A phenylalanine on a helix of the target, a globin from Pseudoalteromonas, is the landmark of this binding site. Cysteine, leucine and methionine lie around it, with a lysine nearby and a tryptophan on another helix.

Target sequence: MSITPYQYQLLTQTLASIRPNFHGFCTSWYNQIQHYDLRMQIPTNVGQLIIWEHQIFDFVQNCVMRIPQQSNLLHYLQKQRCTLLFMGTSEKDISVLLFTFTATLKSHLGRHFTTAAKNAWNKALLLIENMLRFELFKKTNIVGLQEFKRAQQQAN

Starting minibinder, 75 residues: DFEEMKRLFDEFKATGDEEVLNRLFAAIKKEFGSASDFSPLLFMLGSSIKDPRLLAIFKRAAARLEAENREEENR

Computed backbone of the complex, before any changes:
């Protein structure tokens, strides 16, 4: 799955366009999430929820910034594993979080969220989702683990 | 190691023993390199504590850990 330099530029431009009203974006995203029954623990206290929203947005941003160097993305996801497991994150939760992020981009940015940007985000979020499912749920055999370690070594 | 960190956190919640919490924080520090890497975990753990007495102990210890890490990074 290859994300082009143009698509990467669209991702970073999209994130920059959210920044002026970051709180509004996160509030809209949380409201979208509330349409689903998530298994993960989400703070209900308003002050904690605001912090949680910033942390989840930072998570998405940190993943996007590392897409050109997928070994760095993998390393970042490995460092996030414990936090996500402590939250009780399920496979469904991952899909809901990433799907609602895209839906919120559309509603928040309106016509400024172009078809090209949407396609770039669908591609990026699918990559992130696949790598995250692999890292969190460890559904690999011994051969898969060896291939994984070899890929890490070759990513230099 | 998630398994060890989970065991220590569950033990802290059951006993309120600050020494158990210190061992948890040592395991977290060993797993992560800086506060930017472990602060989200500390926040998530703290947000799951319902007992106000345990939460106060946790927050005090977490603040110490982050302050110590900041001083180490500034050297």
């Amino acid at each position: 799955m290859s994300i082009t330099p143009y698509q990467y530029q669209l991702l970073t431009q999209t994130l920059a366009s959210i920044r002026p009203n970051f709180h509004g974006f996160c509030t809209s995203w949380y409201n979208q999430i509330q349409h689903y029954d998530l298994r993960m623990q989400i703070p209900t206290n308003v002050g904690q929820l605001i912090i949680w929203e910033h942390q989840i947005f930072d998570f998405v941003q940190n993943c996007v910034m590392r897409i050109p160097q997928q070994s760095n993305l993998l390393h970042y996801l490995q460092k996030q594993r414990c936090t996500l497991l402590f939250m009780g994150t399920s496979e469904k939760d991952i899909s809901v979080l990433l799907f609602t992020f895209t839906a919120t981009l559309k509603s928040h940015l309106g016509r400024h969220f172009t078809t090209a940007a949407k396609n770039a985000w669908n591609k990026a979020l699918l990559l992130i989702e696949n790598m995250l499912r692999f890292e969190l749920f460890k559904k690999t055999n011994i051969v898969g683990l060896q291939e994984f370690k070899r890929a890490q070594q070759q990513a230099n | 190691d998630f398994e060890e960190m989970k065991r220590l956190f569950d033990e802290f919640k059951a006993t309120g023993d600050e020494e158990v919490l210190n061992r948890l924080f040592a395991a977290i520090k060993k797993e992560f390199g800086s506060a930017s890497d472990f602060s989200p975990l500390l926040f998530m753990l703290g947000s799951s504590i319902k007992d106000p007495r345990l939460l106060a102990i946790f927050k005090r210890a977490a603040a110490r850990l982050e302050a110590e890490n900041r001083e180490e990074e500034n050297r």

All structures here are computed, and each effect reflects how a prediction rates the interface, with nothing measured. Replacements are made in the binder, always on the best design so far, called the reference.

Problem: Binder Lys6 and Leu41 lie against target Phe86, with Leu41 also meeting Thr83, while binder Phe43 sits among target Pro43, Gln48, Ile51, Trp52 and Gln55. What does K6L+L41Y+F43Y do?

Solution: The design ranks far lower and has no reliable pose. The tyrosines may crowd the interface, but their effects cannot be separated from K6L.

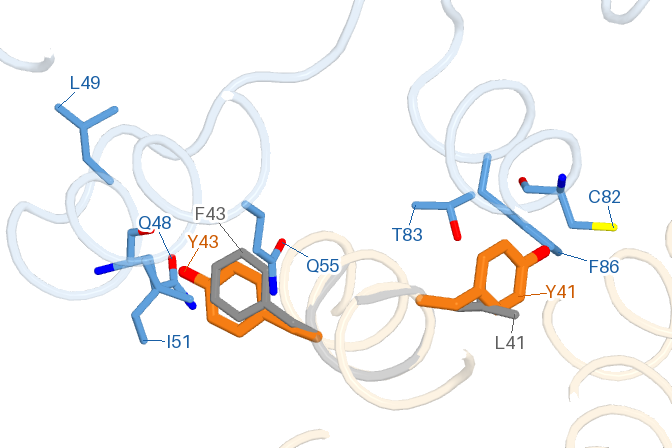
F43Y and L41Y overlaid on the reference pose near target Ile51 and Phe86, with old side chains gray, new ones orange and target residues blue. Dashes in these pictures mark polar contacts in a single prediction; the text counts only contacts that most of the models share.

Problem: How does K6Q+L41I fare, changing the same neighbours of target Phe86 while keeping binder Phe43?

Solution: The modelled interface deteriorates sharply, leaving the binder's placement uncertain. Leucine's shape, lysine's long chain, or both may matter here.

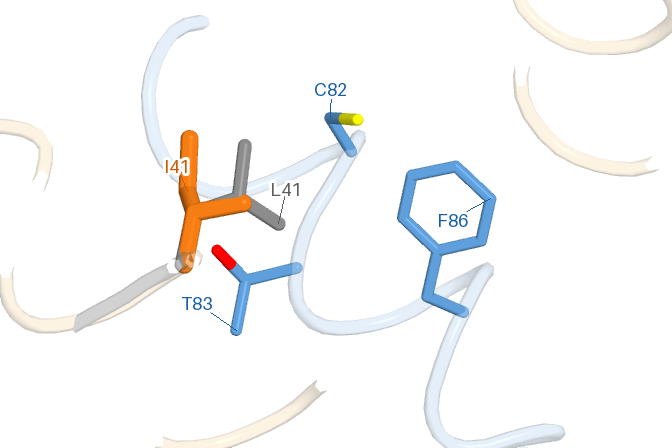
L41I beside target Cys82, Thr83 and Phe86.

Problem: Binder Phe2 covers target Cys82, Leu85 and Phe86, binder Phe32 meets target Lys79, and binder Ser39 grazes target Gln55. What follows from F2W+F32V+S39D?

Solution: It ranks lower. Tryptophan may be too bulky, though there is no dependable pose to check this against.

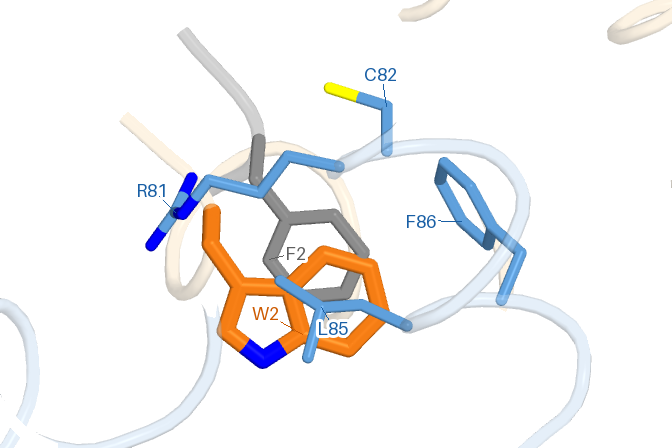
F2W with target Cys82, Leu85 and Phe86.

Problem: In the binder's third helix, Asp37 forms a salt bridge with target Lys79, and Pro40 brushes target Gln55 and Thr83. What happens with D37H+P40N?

Solution: The design ranks lower, with no settled pose. Histidine may give up the charge pairing without supplying anything comparable.

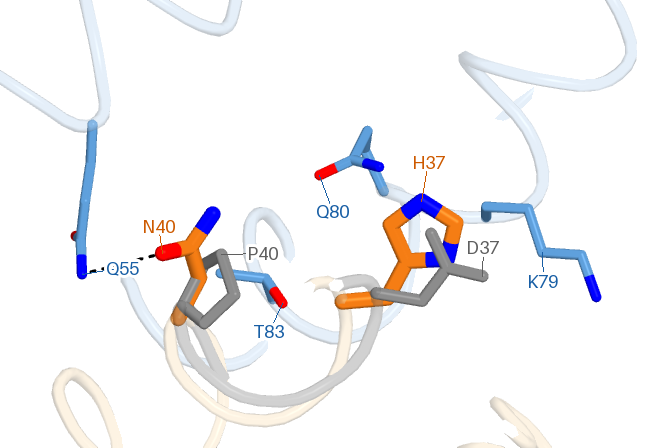
D37H and P40N near target Gln55, Lys79 and Thr83.

Problem: Binder Phe2 rests on target Cys82, Leu85 and Phe86, and binder Met44 on target Thr83 and Met87. Where does F2Y+M44V rank?

Solution: Far higher, and it becomes the reference. Tyr2 keeps the same partners and Val44 adds target Phe86, although binder Met5 leaves target Cys82 and binder Phe32 leaves target Lys79. Compact valine may let the helices fit more snugly, but neither replacement is tested alone.

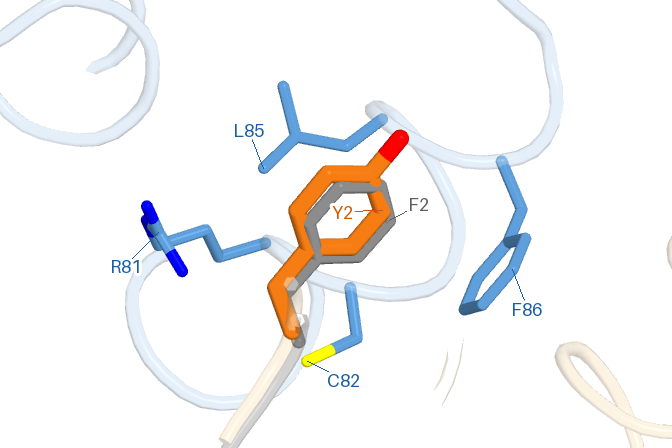
F2Y against target Cys82, Leu85 and Phe86.

Problem: Binder Asp37 still pairs with target Lys79, and binder Pro40 skims target Gln55 and Thr83. What does the nonpolar pair D37F+P40A bring?

Solution: The modelled interface deteriorates. Phe37 finds target Tyr76 and Gln80, and Ala40 target Trp52, but the salt bridge disappears and binder Phe43 loses target Gln55. The new packing apparently fails to compensate.

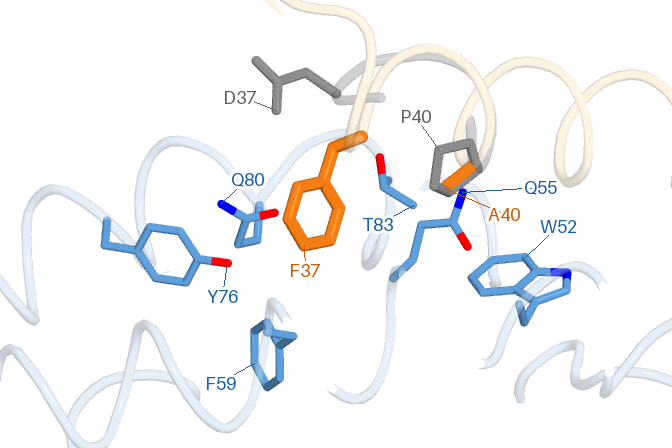
D37F and P40A near target Trp52, Tyr76 and Gln80, with the old binder overlaid on the new pose.

Problem: What if D37V+F43Y alters both the partner of target Lys79 and the ring beside target Ile51 and Trp52?

Solution: This design ranks lower. Val37 hardly reaches Lys79, and Tyr43 keeps target Gln48 and Ile51 but loses Pro43, Trp52 and Gln55. Binder Phe32 gains target Cys82. Valine seems too short, and the added hydroxyl may displace the ring.

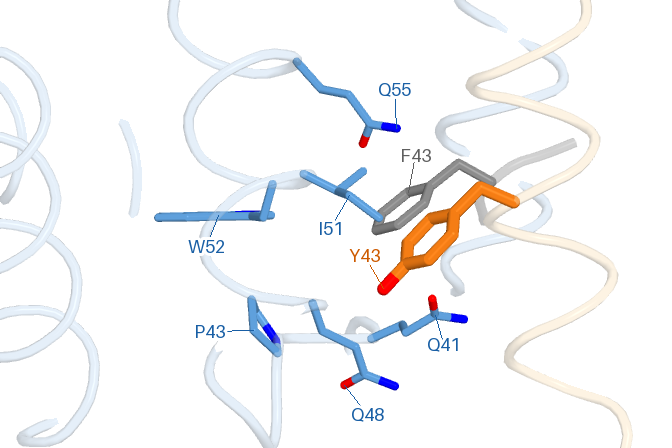
F43Y among target Gln48, Ile51, Trp52 and Gln55.

Problem: Binder Tyr2 and Met5 both touch target Phe86, and binder Asp37 retains its salt bridge. How does Y2F+M5F+D37W compare?

Solution: The modelled interface improves, giving a new reference. Phe2 keeps the tyrosine's partners, Phe5 spans target Cys82 and Phe86, and Trp37 lies against target Tyr76 and Lys79. That lysine also gains packing from binder Phe32 and a backbone hydrogen bond from binder Glu31, while binder Leu41 reaches target Cys82. Broader aromatic packing plausibly outweighs the lost salt bridge.

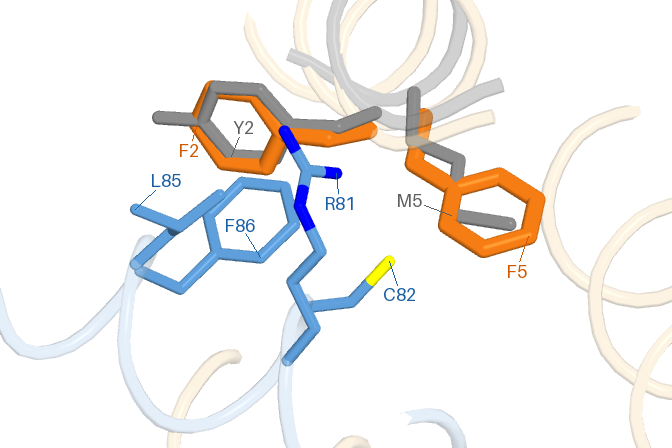
Y2F and M5F beside target Cys82, Leu85 and Phe86.

Problem: Binder Leu41 now contacts target Cys82 and Phe86, with a backbone hydrogen bond to Thr83. Binder Phe43 occupies the patch around target Trp52. What does L41K+F43A do?

Solution: It ranks much lower and cannot be placed reliably. Putting a charge among nonpolar groups and removing a large ring are both likely costs.

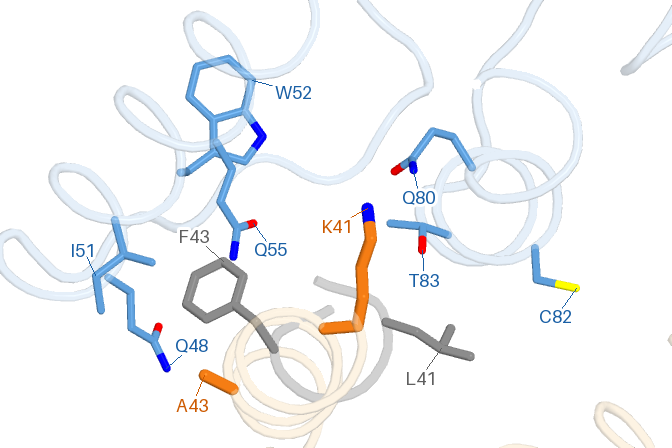
L41K and F43A overlaid on the reference pose near target Trp52, Cys82 and Thr83.

Problem: What comes of E31Q+F43H, which changes the residue hydrogen-bonded to target Lys79 and the ring at target Trp52?

Solution: The modelled interface deteriorates greatly. Gln31 only grazes target Lys79 and Cys82, and His43 retains just target Ile51 and Gln55. A smaller, more polar ring probably covers this patch poorly.

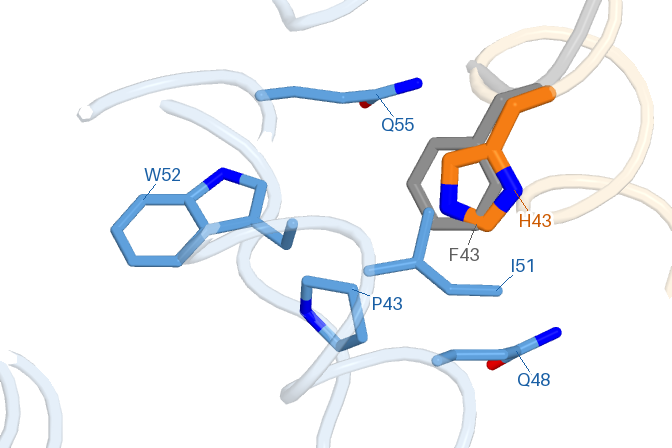
F43H with target Ile51, Trp52 and Gln55.

Problem: Binder Phe2 touches target Cys82, Leu85 and Phe86, and Phe32, in the binder's second helix, touches target Lys79. Where does F2Y+F32P land?

Solution: It ranks lower. The pose shifts: Pro32 still meets Lys79, but Tyr2 loses Cys82, binder Glu31 loses its hydrogen bond, and binder Trp37 leaves target Tyr76. Binder Leu24 and Ile28 replace Lys6 against target Phe86. Proline may distort its helix.

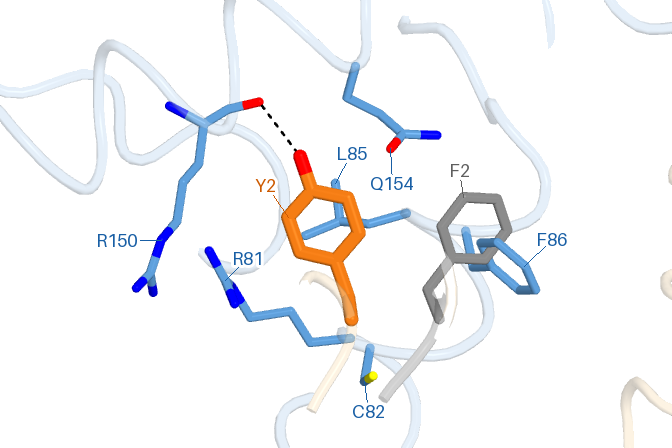
F2Y near target Arg81, Cys82, Leu85 and Phe86.

Problem: Binder Phe32 leans on target Lys79, whereas Lys50, in a binder loop, has no consistent partner. What is the effect of F32Q+K50S?

Solution: The design ranks far lower. In a shifted pose, Gln32 takes over from binder Glu31 in making a backbone hydrogen bond to Lys79, and Ser50 stays unengaged. Binder Phe2 loses target Cys82, and binder Lys6 target Phe86, suggesting that the ring at 32 helps orient the binder.

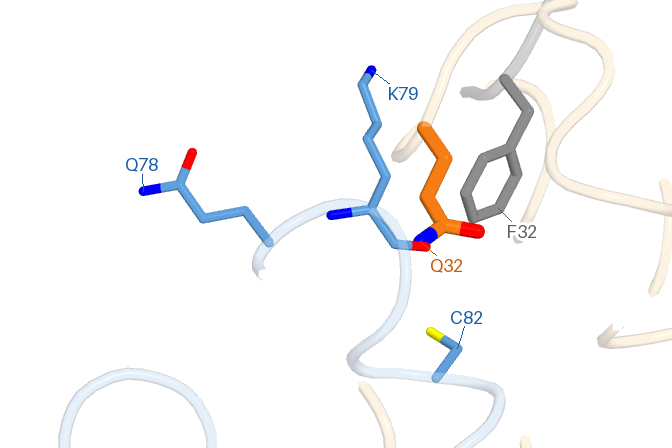
F32Q beside target Gln78, Lys79 and Cys82.

Problem: Binder Asp1 brushes target Cys82, part of the patch under binder Phe2. How does D1E+F2L fare?

Solution: The modelled interface deteriorates severely, and no trustworthy pose emerges. Losing the flat ring seems a likelier cause than lengthening the terminal acid.

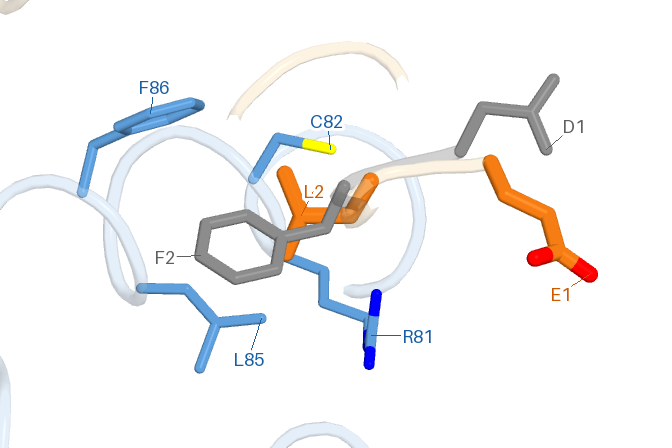
D1E and F2L overlaid on the reference pose by target Cys82, Leu85 and Phe86.

Problem: Binder Phe9 only skims target Phe86, which binder Phe2 contacts along with Cys82 and Leu85. What does F2Y+F9R yield?

Solution: It ranks much lower. Tyr2 keeps those partners and Arg9 lies against Phe86, so the contacts do not explain the drop.

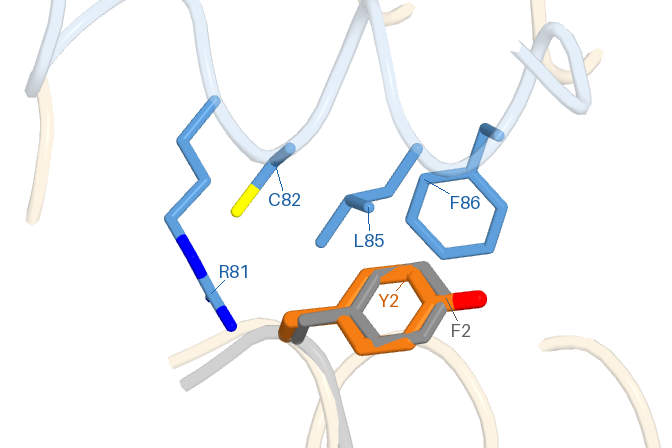
F2Y facing target Cys82, Leu85 and Phe86.

Problem: Neither Ser48, in the binder's third helix, nor Glu66, in its fourth, consistently touches the target. What happens with S48T+E66Y?

Solution: The design ranks higher and becomes the reference. Thr48 lightly touches target Gln41, in a loop, and Tyr66 has no regular partner. So little contact leaves the gain unexplained.

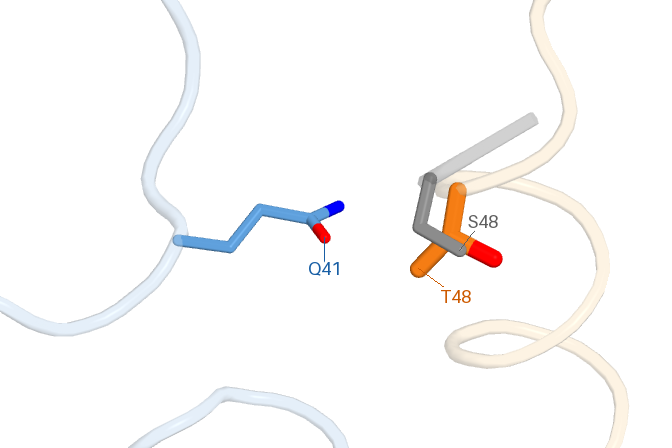
S48T near target Gln41.

Problem: Binder Phe2 and Leu45 meet target Phe86 from different helices. How does F2L+L45Q compare?

Solution: It ranks far lower, with its placement unresolved. Both replacements plausibly thin the nonpolar cover around Phe86.

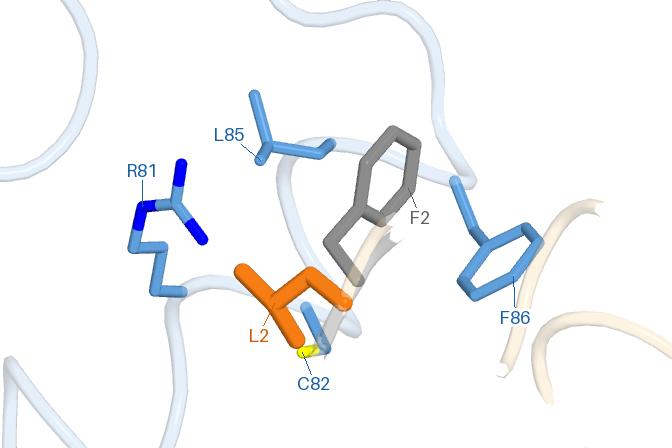
F2L overlaid on the reference pose beside target Cys82, Leu85 and Phe86.

Problem: Binder Lys6 meets target Phe86, binder Phe43 meets target Ile51, Trp52 and Gln55, and binder Thr48 grazes target Gln41. What follows from K6F+F43L+T48N?

Solution: The modelled interface deteriorates steeply, leaving no credible pose. This fits a preference for phenylalanine at 43, though the other replacements may contribute.

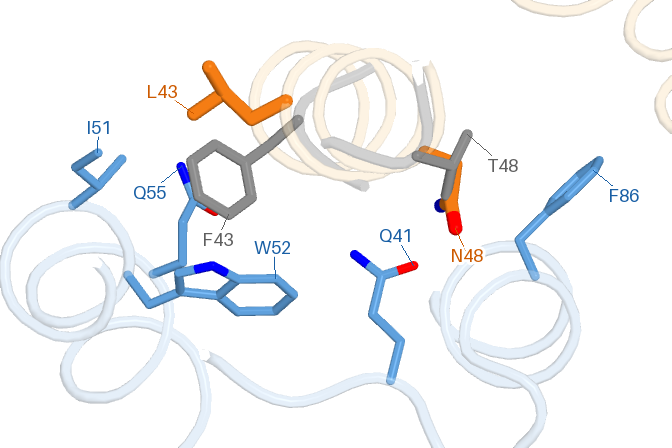
F43L and T48N overlaid on the reference pose near target Gln41, Ile51 and Trp52.

Problem: Binder Phe2 and Leu45 border target Phe86, and binder Phe32 borders target Lys79. Where does F2L+F32Y+L45M rank?

Solution: Much lower. Yet the partners persist, Tyr32 adds a hydrogen bond to the Lys79 backbone, and binder Phe9 gains Phe86. These contacts offer no explanation, although every design with Leu2 falls sharply.

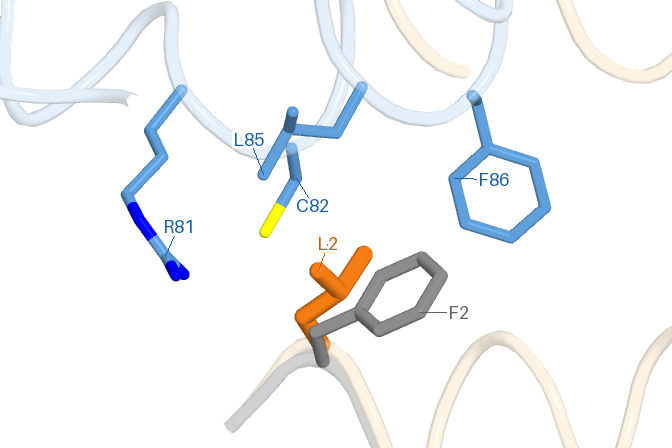
F2L against target Cys82, Leu85 and Phe86.

Problem: Binder Phe32 rests on target Lys79, and binder Val44 among target Trp52, Thr83, Phe86 and Met87. What do the hydroxyls of F32Y+V44T do?

Solution: The design ranks about level, and the reference stays. Tyr32 again bonds to the Lys79 backbone, while Thr44 keeps only Phe86 and Met87. Both may be tolerated because they preserve shape, or a gain may offset a loss.

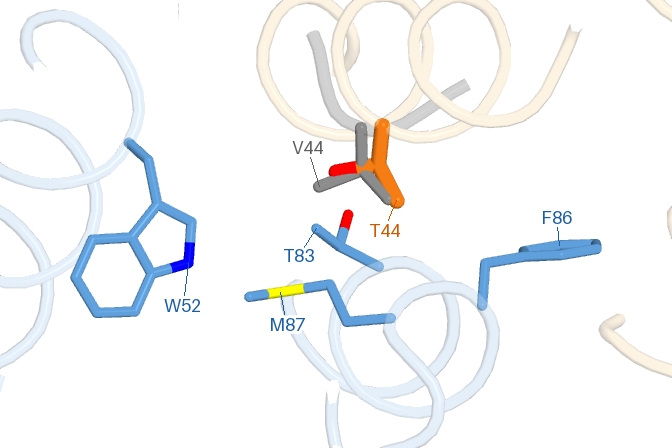
V44T among target Trp52, Thr83, Phe86 and Met87.

The best design carries M5F+D37W+M44V+S48T+E66Y, ranks far higher than the start, and has a confidently predicted interface.

Final sequence: DFEEFKRLFDEFKATGDEEVLNRLFAAIKKEFGSASWFSPLLFVLGSTIKDPRLLAIFKRAAARLYAENREEENR

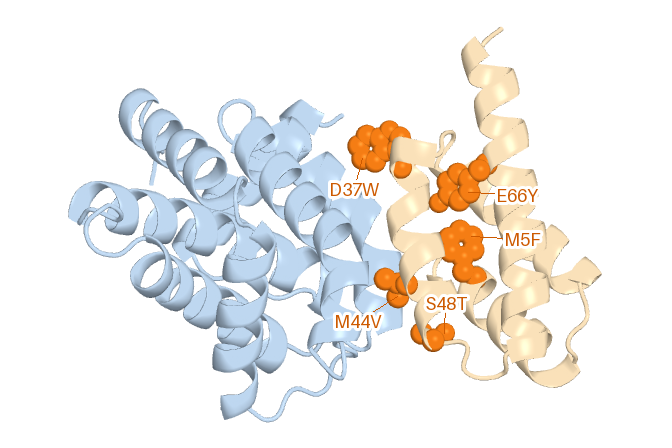
The final complex, with the target pale blue, the binder pale orange and side chains that differ from the start as orange spheres.

The predictions favor a largely nonpolar enclosure around target Phe86 and its neighbours Cys82, Leu85 and Met87. The binder supplies it through rings at Phe2 and Phe5, the long chain of Lys6, aliphatic Leu41 and Leu45, and a compact residue such as valine at 44. On one flank, binder Phe43 suits target Ile51, Trp52 and Gln55. On the other, binder Trp37 and a ring at 32 lie against target Lys79, supported by the backbone hydrogen bond from binder Glu31. Binder Thr48 and Tyr66 are favored together for unclear reasons.

Because replacements always come in groups, advice on single binder positions is an inference. The predictions disfavor leucine at 2, nonaromatic residues at 32, charged or polar side chains at 9, 41 and 45, and every alternative tried for Lys6, Leu41 and Phe43. They favor giving up the salt bridge at 37 only in the design where tryptophan covers both Tyr76 and Lys79 of the target.